# A minibinder against an IS200/IS605 family transposase

Target, a bacterial IS200/IS605 family transposase or possibly one domain of it: MHSFTGCLVHCVWSTKNRETCLSPDLRERLWPYLGGIAKRNQMKTLAIGGASDHVHILLSLPATSSVAKAMQLLKGNSSKWIREIFPTMHSFGWQALAQNKESLICRVRQLYGGT

Starting binder, 75 residues: NKKVEIYNILVETAKTEHEKEAALLLAVSLKKNGLFDEKQEKKLEKLYGKEEAERKMKKEEEQGVYPVPVEDFEQ

Predicted structure:
């Protein structure tokens, strides 16, 4: 039986002006891309979803990681990728950082995820 | 399964809308991975009520959820 440490964070953010521009085809590629950003930066994703105008992601962060930095990495890299990959979205942006929503859900996995 | 254990904690302790939304998102991810049985479904029904739980699950599934592979989390 182990204990492990980490923070669960539910992050939600929207497109600039809540434009409904995240098509189903875009989302199919975007969600795995966000997972890749997280993995490269030592974060674990449990689930990623959203709709045409927003993203929500459930992350497990190392105790040494900043939620603000995680959001900057996910939003910054993904907006750049969207502008590069989708020609009609060259001016795409996420809504400003001040409108991000995040919630610290669980600091420590208690009952030892040995099961 | 560690994702199932995390889901159980979230769904049993959720108070805010953010916490409920996180539990719902994880529930859909588990369902896409084949790890969402009647036990997990009943816990979600306690959180929302049966009809609302079914409606929210269906809506979230239709909008697309990336079912993060279980092994990526269990390190």
């Amino acid at each position: 039986m182990h204990s492990f440490t980490g923070c669960l964070v539910h992050c939600v953010w929207s497109t600039k002006n809540r434009e409904t521009c995240l098509s189903p085809d875009l989302r199919e590629r975007l969600w795995p891309y966000l997972g890749g950003i997280a993995k490269r930066n030592q974060m674990k994703t449990l689930a990623i979803g959203g709709a045409s105008d927003h993203v929500h992601i459930l992350l497990s962060l190392p105790a040494t990681s900043s939620v603000a930095k995680a959001m900057q990495l996910l939003k910054g890299n993904s907006s750049k990728w969207i502008r590069e990959i989708f020609p009609t979205m060259h001016s795409f942006g996420w809504q400003a950082l001040a409108q991000n929503k995040e919630s610290l859900i669980c600091r420590v996995r208690q009952l030892y995820g040995g099961t | 399964n560690k994702k199932v254990e995390i889901y159980n904690i979230l769904v049993e302790t959720a108070k805010t809308e953010h916490e409920k939304e996180a539990a719902l998102l994880l529930a859909v991810s588990l369902k896409k991975n084949g790890l969402f049985d009647e036990k997990q479904e009943k816990k979600l029904e306690k959180l929302y009520g049966k009809e609302e739980a079914e409606r929210k699950m269906k809506k979230e599934e239709e909008q697309g959820v990336y079912p993060v592979p279980v092994e990526d989390f269990e390190q």

The target site centers on strands that carry Leu8, His10, Val12, the stretch from Lys44 to Ala51, His56 and Leu58. Beside them lie a helix with Arg27, Trp31 and Pro32 and a loop region running from Leu104 to Leu111. The starting binder meets this surface with helices 1, 2 and 4 and a long C-terminal loop.

All structures here are predictions, and every effect comes from comparing modelled interfaces, not from measurement. Each mutant is built on and compared with the working design, the highest-ranked sequence up to that point. Replacements always refer to the binder.

## Around target Leu46

The mutant p.Ile6Gln is predicted to diminish binding. In helix 1, Ile6 rests against target Leu46, and glutamine keeps that contact while also reaching target Leu8. The likely cost is chemical: a polar amide is a poor partner for two leucines, even when it touches both.

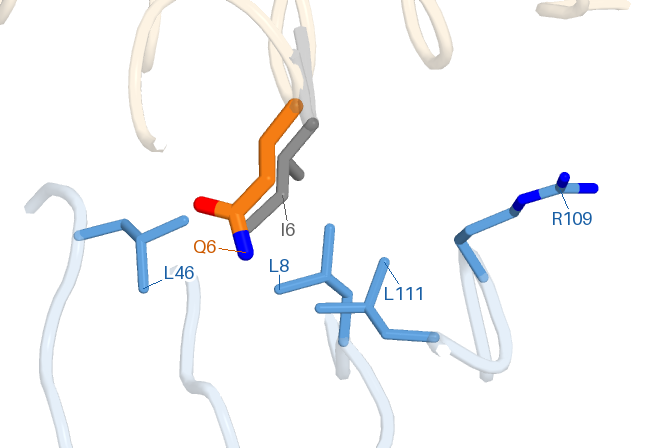
The p.Ile6Gln replacement near target Leu8, Leu46, Arg109 and Leu111, with the old side chain in gray, the new one in orange and target residues in blue. Dashes in these pictures mark polar contacts in a single prediction; the text goes by what most predictions agree on, which may be fewer bonds.

With p.Leu26Phe/p.Arg55Glu, the ranking is essentially unchanged, and the working design stays as it is. Phenylalanine in helix 2 covers the same target residues as leucine, Leu46 and Leu58, while position 55 in helix 4 has no lasting target contact with either charge. Elsewhere, binder Gln63 gains a hydrogen bond to target Arg27, but binder Lys3 loses target Leu46 and binder Phe73 loses target Lys44. These shifts may offset one another.

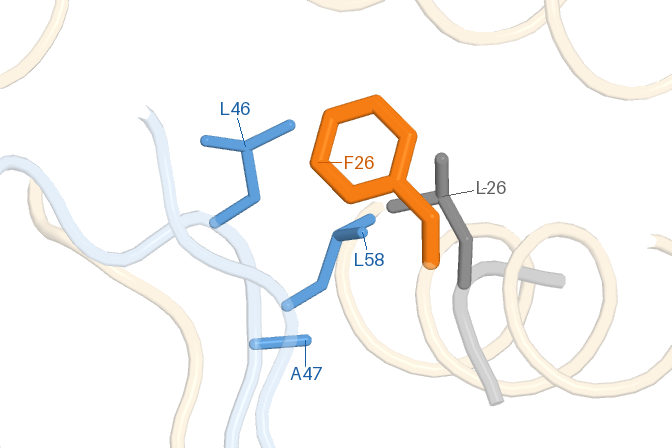
The p.Leu26Phe replacement with target Leu46, Ala47 and Leu58.

The calculation favors p.Lys3Leu/p.Lys15Glu, which becomes the working design. Lys3 in helix 1 touches target Leu46 and hydrogen-bonds to its backbone, whereas Leu3 has no stable contact. Loop position 15 has none before or after. Meanwhile, the C-terminal loop rearranges: binder Val68 gains a backbone-to-backbone hydrogen bond with target Leu46, and binder Asp72 trades a salt bridge with target Lys39 for a backbone hydrogen bond to target Lys44. Removing Lys3 may free the strand edge for this loop, although neither replacement is tested alone.

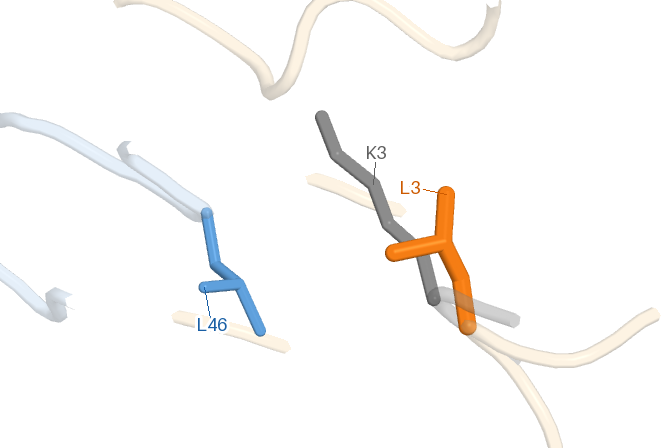
The p.Lys3Leu replacement beside target Leu46.

## Target His56 and Arg109

Next, p.Val4Ile/p.Glu60Met is predicted to strengthen binding and is carried forward. Position 4 in helix 1 makes no persistent target contact as either residue. In helix 4, the hydrogen bond from Glu60 to target His56 gives way to methionine lying against that histidine, and binder Gln63 loses contact with target Ala51. A flexible nonpolar chain may suit the ring while avoiding the cost of partly burying a charge, but an indirect contribution from Ile4 remains possible.

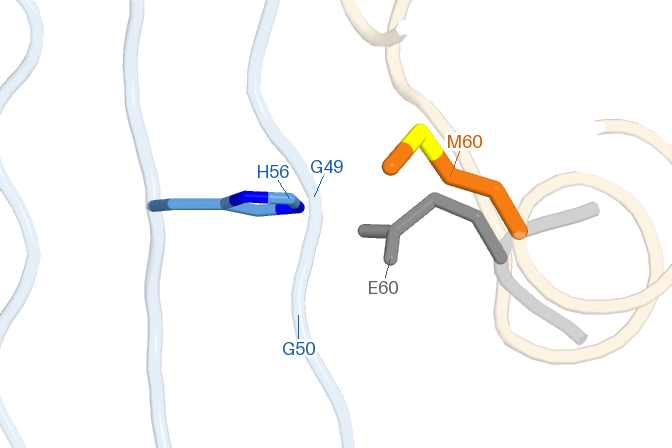
The p.Glu60Met replacement with target Gly49, Gly50 and His56.

The pair p.Ile9Met/p.Thr13Asp is predicted to be harmless but no help, and is not kept. Position 9 in helix 1 leans on target Arg109 with either side chain. Asp13, in the following loop, adds a salt bridge to that arginine where threonine has no regular contact. Exposed salt bridges often yield little, because both charges already interact well with water.

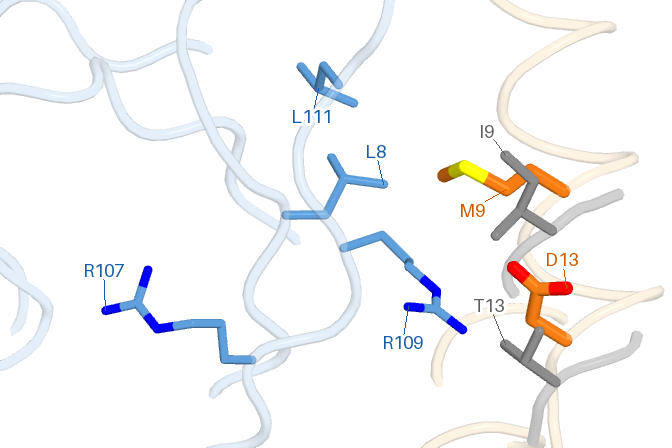
The p.Ile9Met/p.Thr13Asp replacements near target Leu8, Arg107, Arg109 and Leu111.

## The target helix and neighboring strands

The mutant p.Ala22Thr/p.Gly64Tyr ranks far lower. Ala22 in helix 2 sits against target His10; threonine keeps this contact, adds a hydrogen bond to it and reaches target Leu58. In the loop, Tyr64 retains glycine's backbone hydrogen bond to target Trp31 and adds contacts with target Pro24 and Arg27. However, two backbone hydrogen bonds disappear, from binder His18 to target His10 and from binder Gln63 to target Arg27. Extra bulk at one or both positions probably displaces these neighbors.

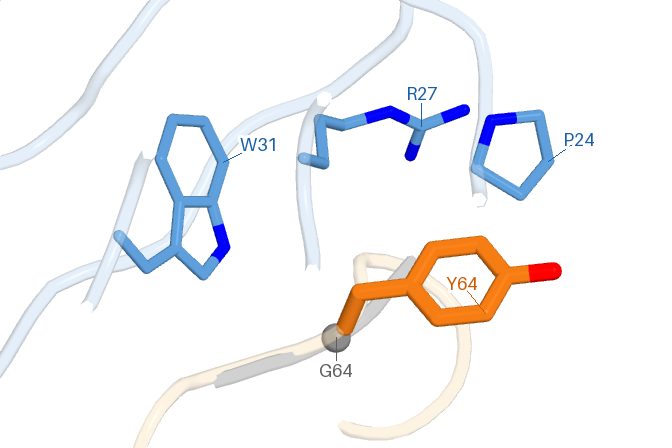
The p.Gly64Tyr replacement with target Pro24, Arg27 and Trp31.

Binding is predicted to weaken with p.Ile6Phe/p.Val65Met. In the working design, Ile6 contacts target Leu8, Leu46 and Leu111, and phenylalanine exchanges the last of these for Val108. Loop residue Val65 only grazes target Ala47 to Gly49, while methionine settles against target Ile48. Binder Phe73 also picks up target Thr45. These contacts do not explain the decline.

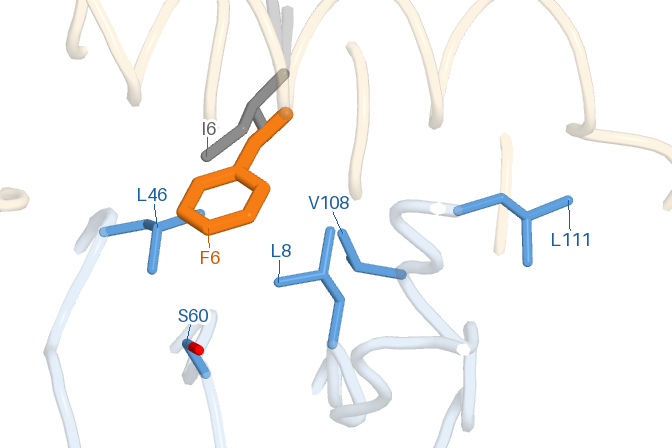
The p.Ile6Phe replacement among target Leu8, Leu46, Ser60, Val108 and Leu111.

## The binder's C-terminal loop and the strand edge

On its own, p.Asp72Gln is disfavored by the calculation. Asp72 makes a backbone hydrogen bond to target Lys44, whereas Gln72 merely brushes target Lys44 and Thr45. The short, negative aspartate may help position the loop near the lysine, so a side-chain change can cost a backbone interaction.

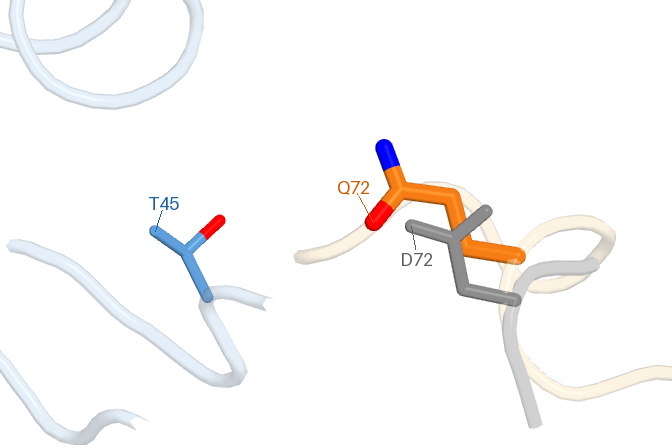
The p.Asp72Gln replacement beside target Thr45.

The combination p.Ala22Gln/p.Tyr66Arg is predicted to be very harmful. The mutant has no reliable placement on the target, so its new contacts cannot be read. In the working design, Ala22 touches target His10, and loop residue Tyr66 lies against target Trp31, Pro32 and Ile48 while pairing backbones with Ile48. Putting a charge on that nonpolar patch, crowding the histidine, or both could be responsible.

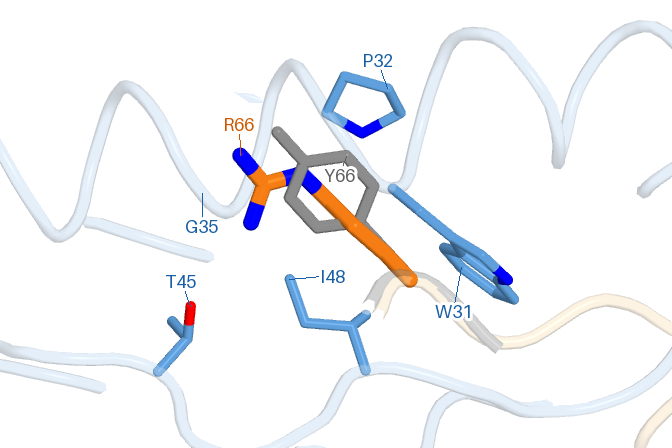
The p.Tyr66Arg replacement with target Trp31, Pro32, Gly35, Thr45 and Ile48.

The single replacement p.Phe73Met ranks lower. Phe73 lies on target Lys44 and Leu46, but methionine holds no consistent contact. Losses spread to the Asp72 hydrogen bond and to helix 2, where binder Leu26 leaves target Leu46 and binder Ser29 leaves target Ala47. The rigid ring appears to anchor the loop in a way that a flexible hydrophobic chain does not.

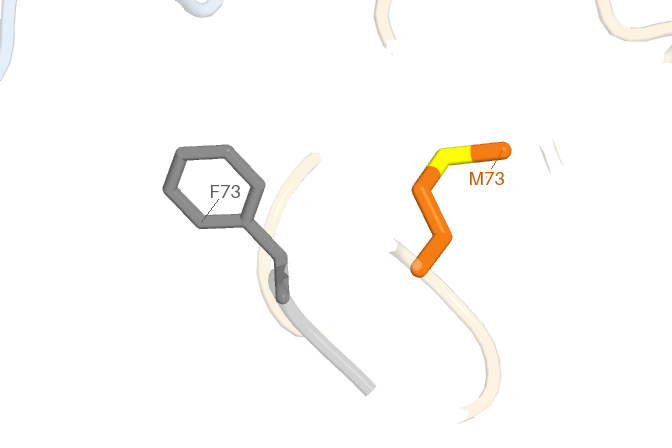
The p.Phe73Met replacement, with the old binder laid onto the new pose and no target residue close enough to be drawn.

## Binder helices 2 and 4

For p.Met60Ala/p.Gln63Leu, the prediction is sharply diminished binding. Alanine no longer reaches target His56 as Met60 does. Leu63 touches target Gly50 but lacks the backbone hydrogen bond from Gln63 to target Arg27, and binder Ser29 loses target Ala47. Helix 4 thus gives up two points of attachment, whose separate costs are unknown.

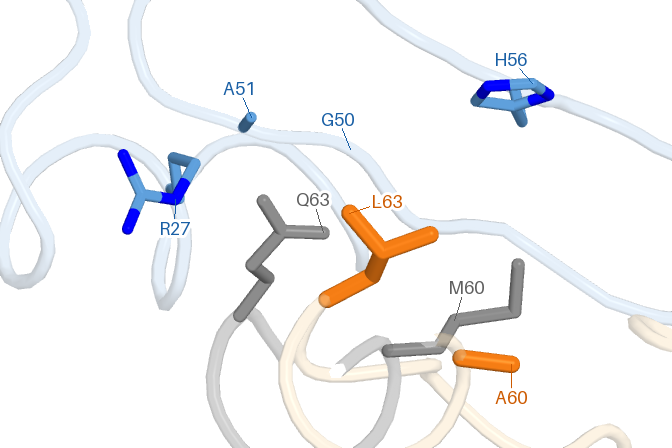
The p.Met60Ala/p.Gln63Leu replacements with target Arg27, Gly50, Ala51 and His56.

The calculation strongly disfavors p.Ala22Arg/p.Leu26Met and cannot place this mutant with confidence. Both replacements fall on the face of helix 2 that meets the strands, where Ala22 touches target His10 and Leu26 touches target Leu46 and Leu58. Arginine may be too large for the space. All three larger residues tried so far at position 22 occur in mutants that rank far lower, though always alongside a second replacement.

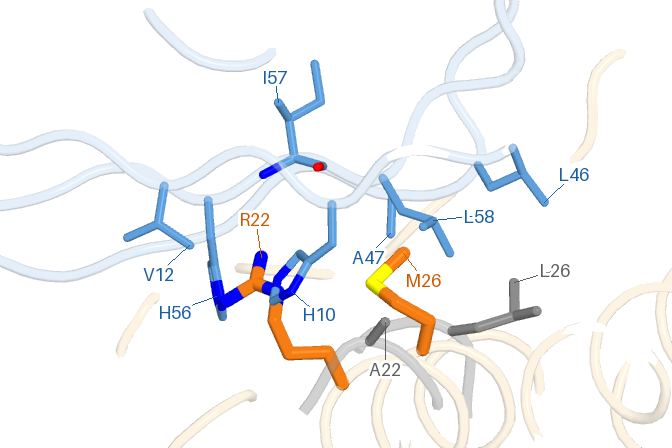
The p.Ala22Arg/p.Leu26Met mutant laid onto the working design's pose, with target His10, Val12, Leu46, Ala47, His56, Ile57 and Leu58.

By itself, p.Leu26Val is predicted to weaken binding greatly. Leucine spans target Leu46 and Leu58, while the shorter valine makes only glancing contact with target Ala47 and Leu58. Binder Ser29 loses both its hydrogen bond to the backbone of target Leu46 and its contact with target Ala47. A new contact between binder Glu19 and target Ile105 does not compensate. This position seems to need reach as well as hydrophobicity.

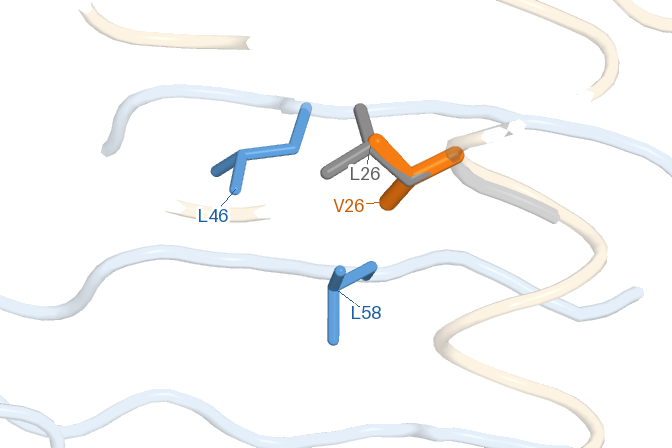
The p.Leu26Val replacement with target Leu46 and Leu58.

The mutant p.Gln63Arg/p.Phe73Leu ranks much lower. Arg63 preserves the backbone hydrogen bond to target Arg27 and adds contact with target Ala51, though it brings two positive residues close together. Leu73 fails to hold target Lys44 and Leu46, and binder Leu26, Ser29 and Asp72 lose the same contacts as with p.Phe73Met. That repeated pattern implicates the missing ring, while Arg63 may add to the decline.

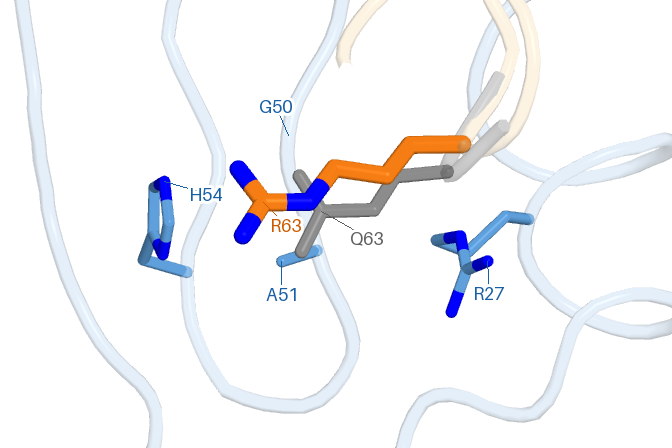
The p.Gln63Arg replacement with target Arg27, Gly50, Ala51 and His54.

## Target Leu8, Leu46 and Leu58

A large loss of binding is predicted for p.Leu3Gly/p.Leu10Met, both in helix 1. Leu3 only skims target Leu46, and glycine has no sustained contact. Position 10 switches from target Leu8 to target Leu58, while binder Asp72 and Phe73 both lose target Lys44. Glycine may loosen the helix, or methionine may shift how it sits; the pair does not separate these effects.

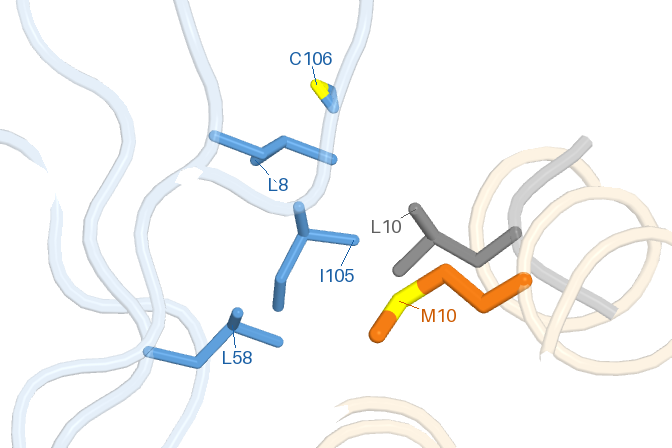
The p.Leu10Met replacement with target Leu8, Leu58, Ile105 and Cys106.

Introduced alone, p.Leu26Phe is predicted to boost binding and is kept. The target partners remain Leu46 and Leu58, so the larger ring probably fills the space between them more completely, consistent with the poor result for valine. The earlier mutant containing Phe26 shows no gain, but it also carries p.Arg55Glu and lacks the four replacements adopted since. Either difference could matter.

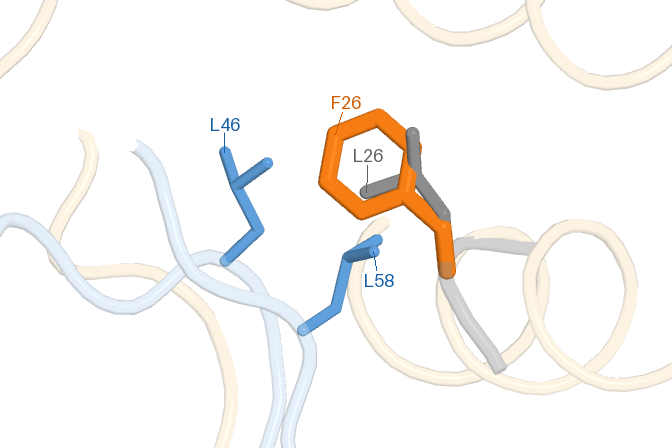
The p.Leu26Phe replacement with target Leu46 and Leu58.

## The resulting design

The best design overall carries p.Lys3Leu/p.Val4Ile/p.Lys15Glu/p.Leu26Phe/p.Glu60Met. It ranks far higher than the starting binder, and its interface is predicted with confidence.

Final sequence: NKLIEIYNILVETAETEHEKEAALLFAVSLKKNGLFDEKQEKKLEKLYGKEEAERKMKKMEEQGVYPVPVEDFEQ

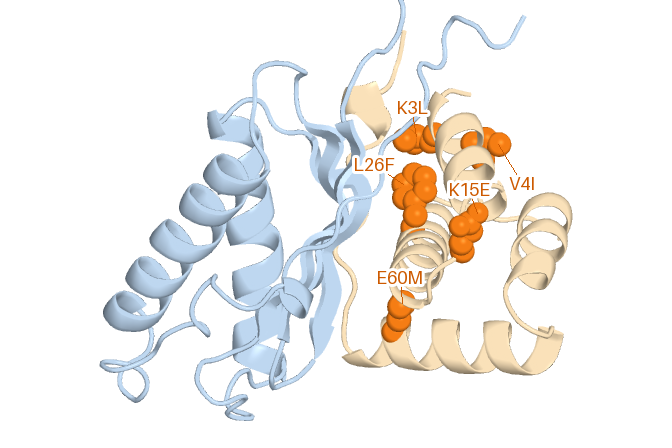
The final complex, with the target in pale blue, the binder in pale orange and side chains that differ from the start as orange spheres.

## What the target wants from a binder

The predictions favor nonpolar coverage of target Leu8, Leu46 and Leu58. On the binder, this means isoleucine rather than glutamine at position 6, a large hydrophobic residue at 26, where phenylalanine does best, and an aromatic ring at 73. Leu10 covers target Leu8, although it is never varied alone.

The modelled interface also relies on backbone hydrogen bonds along the target's strand edge: binder Ser29 and Val68 to Leu46, Tyr66 to Ile48, and Asp72 to Lys44. Binder His18 and Ala22 meet target His10, Tyr66 covers target Trp31 and Pro32, and Gln63 and Gly64 hold the target helix. Paired replacements tentatively support keeping positions 22 and 64 small, 66 aromatic and 63 as glutamine. Methionine at 60 has similar support, although its contact with target His56 is not evident in the final model.

The calculations argue against shortening position 26, removing the ring at 73 or exchanging Asp72 for glutamine. They give no reason to add a salt bridge to target Arg109, or to accept extra side-chain contacts at the expense of backbone hydrogen bonds.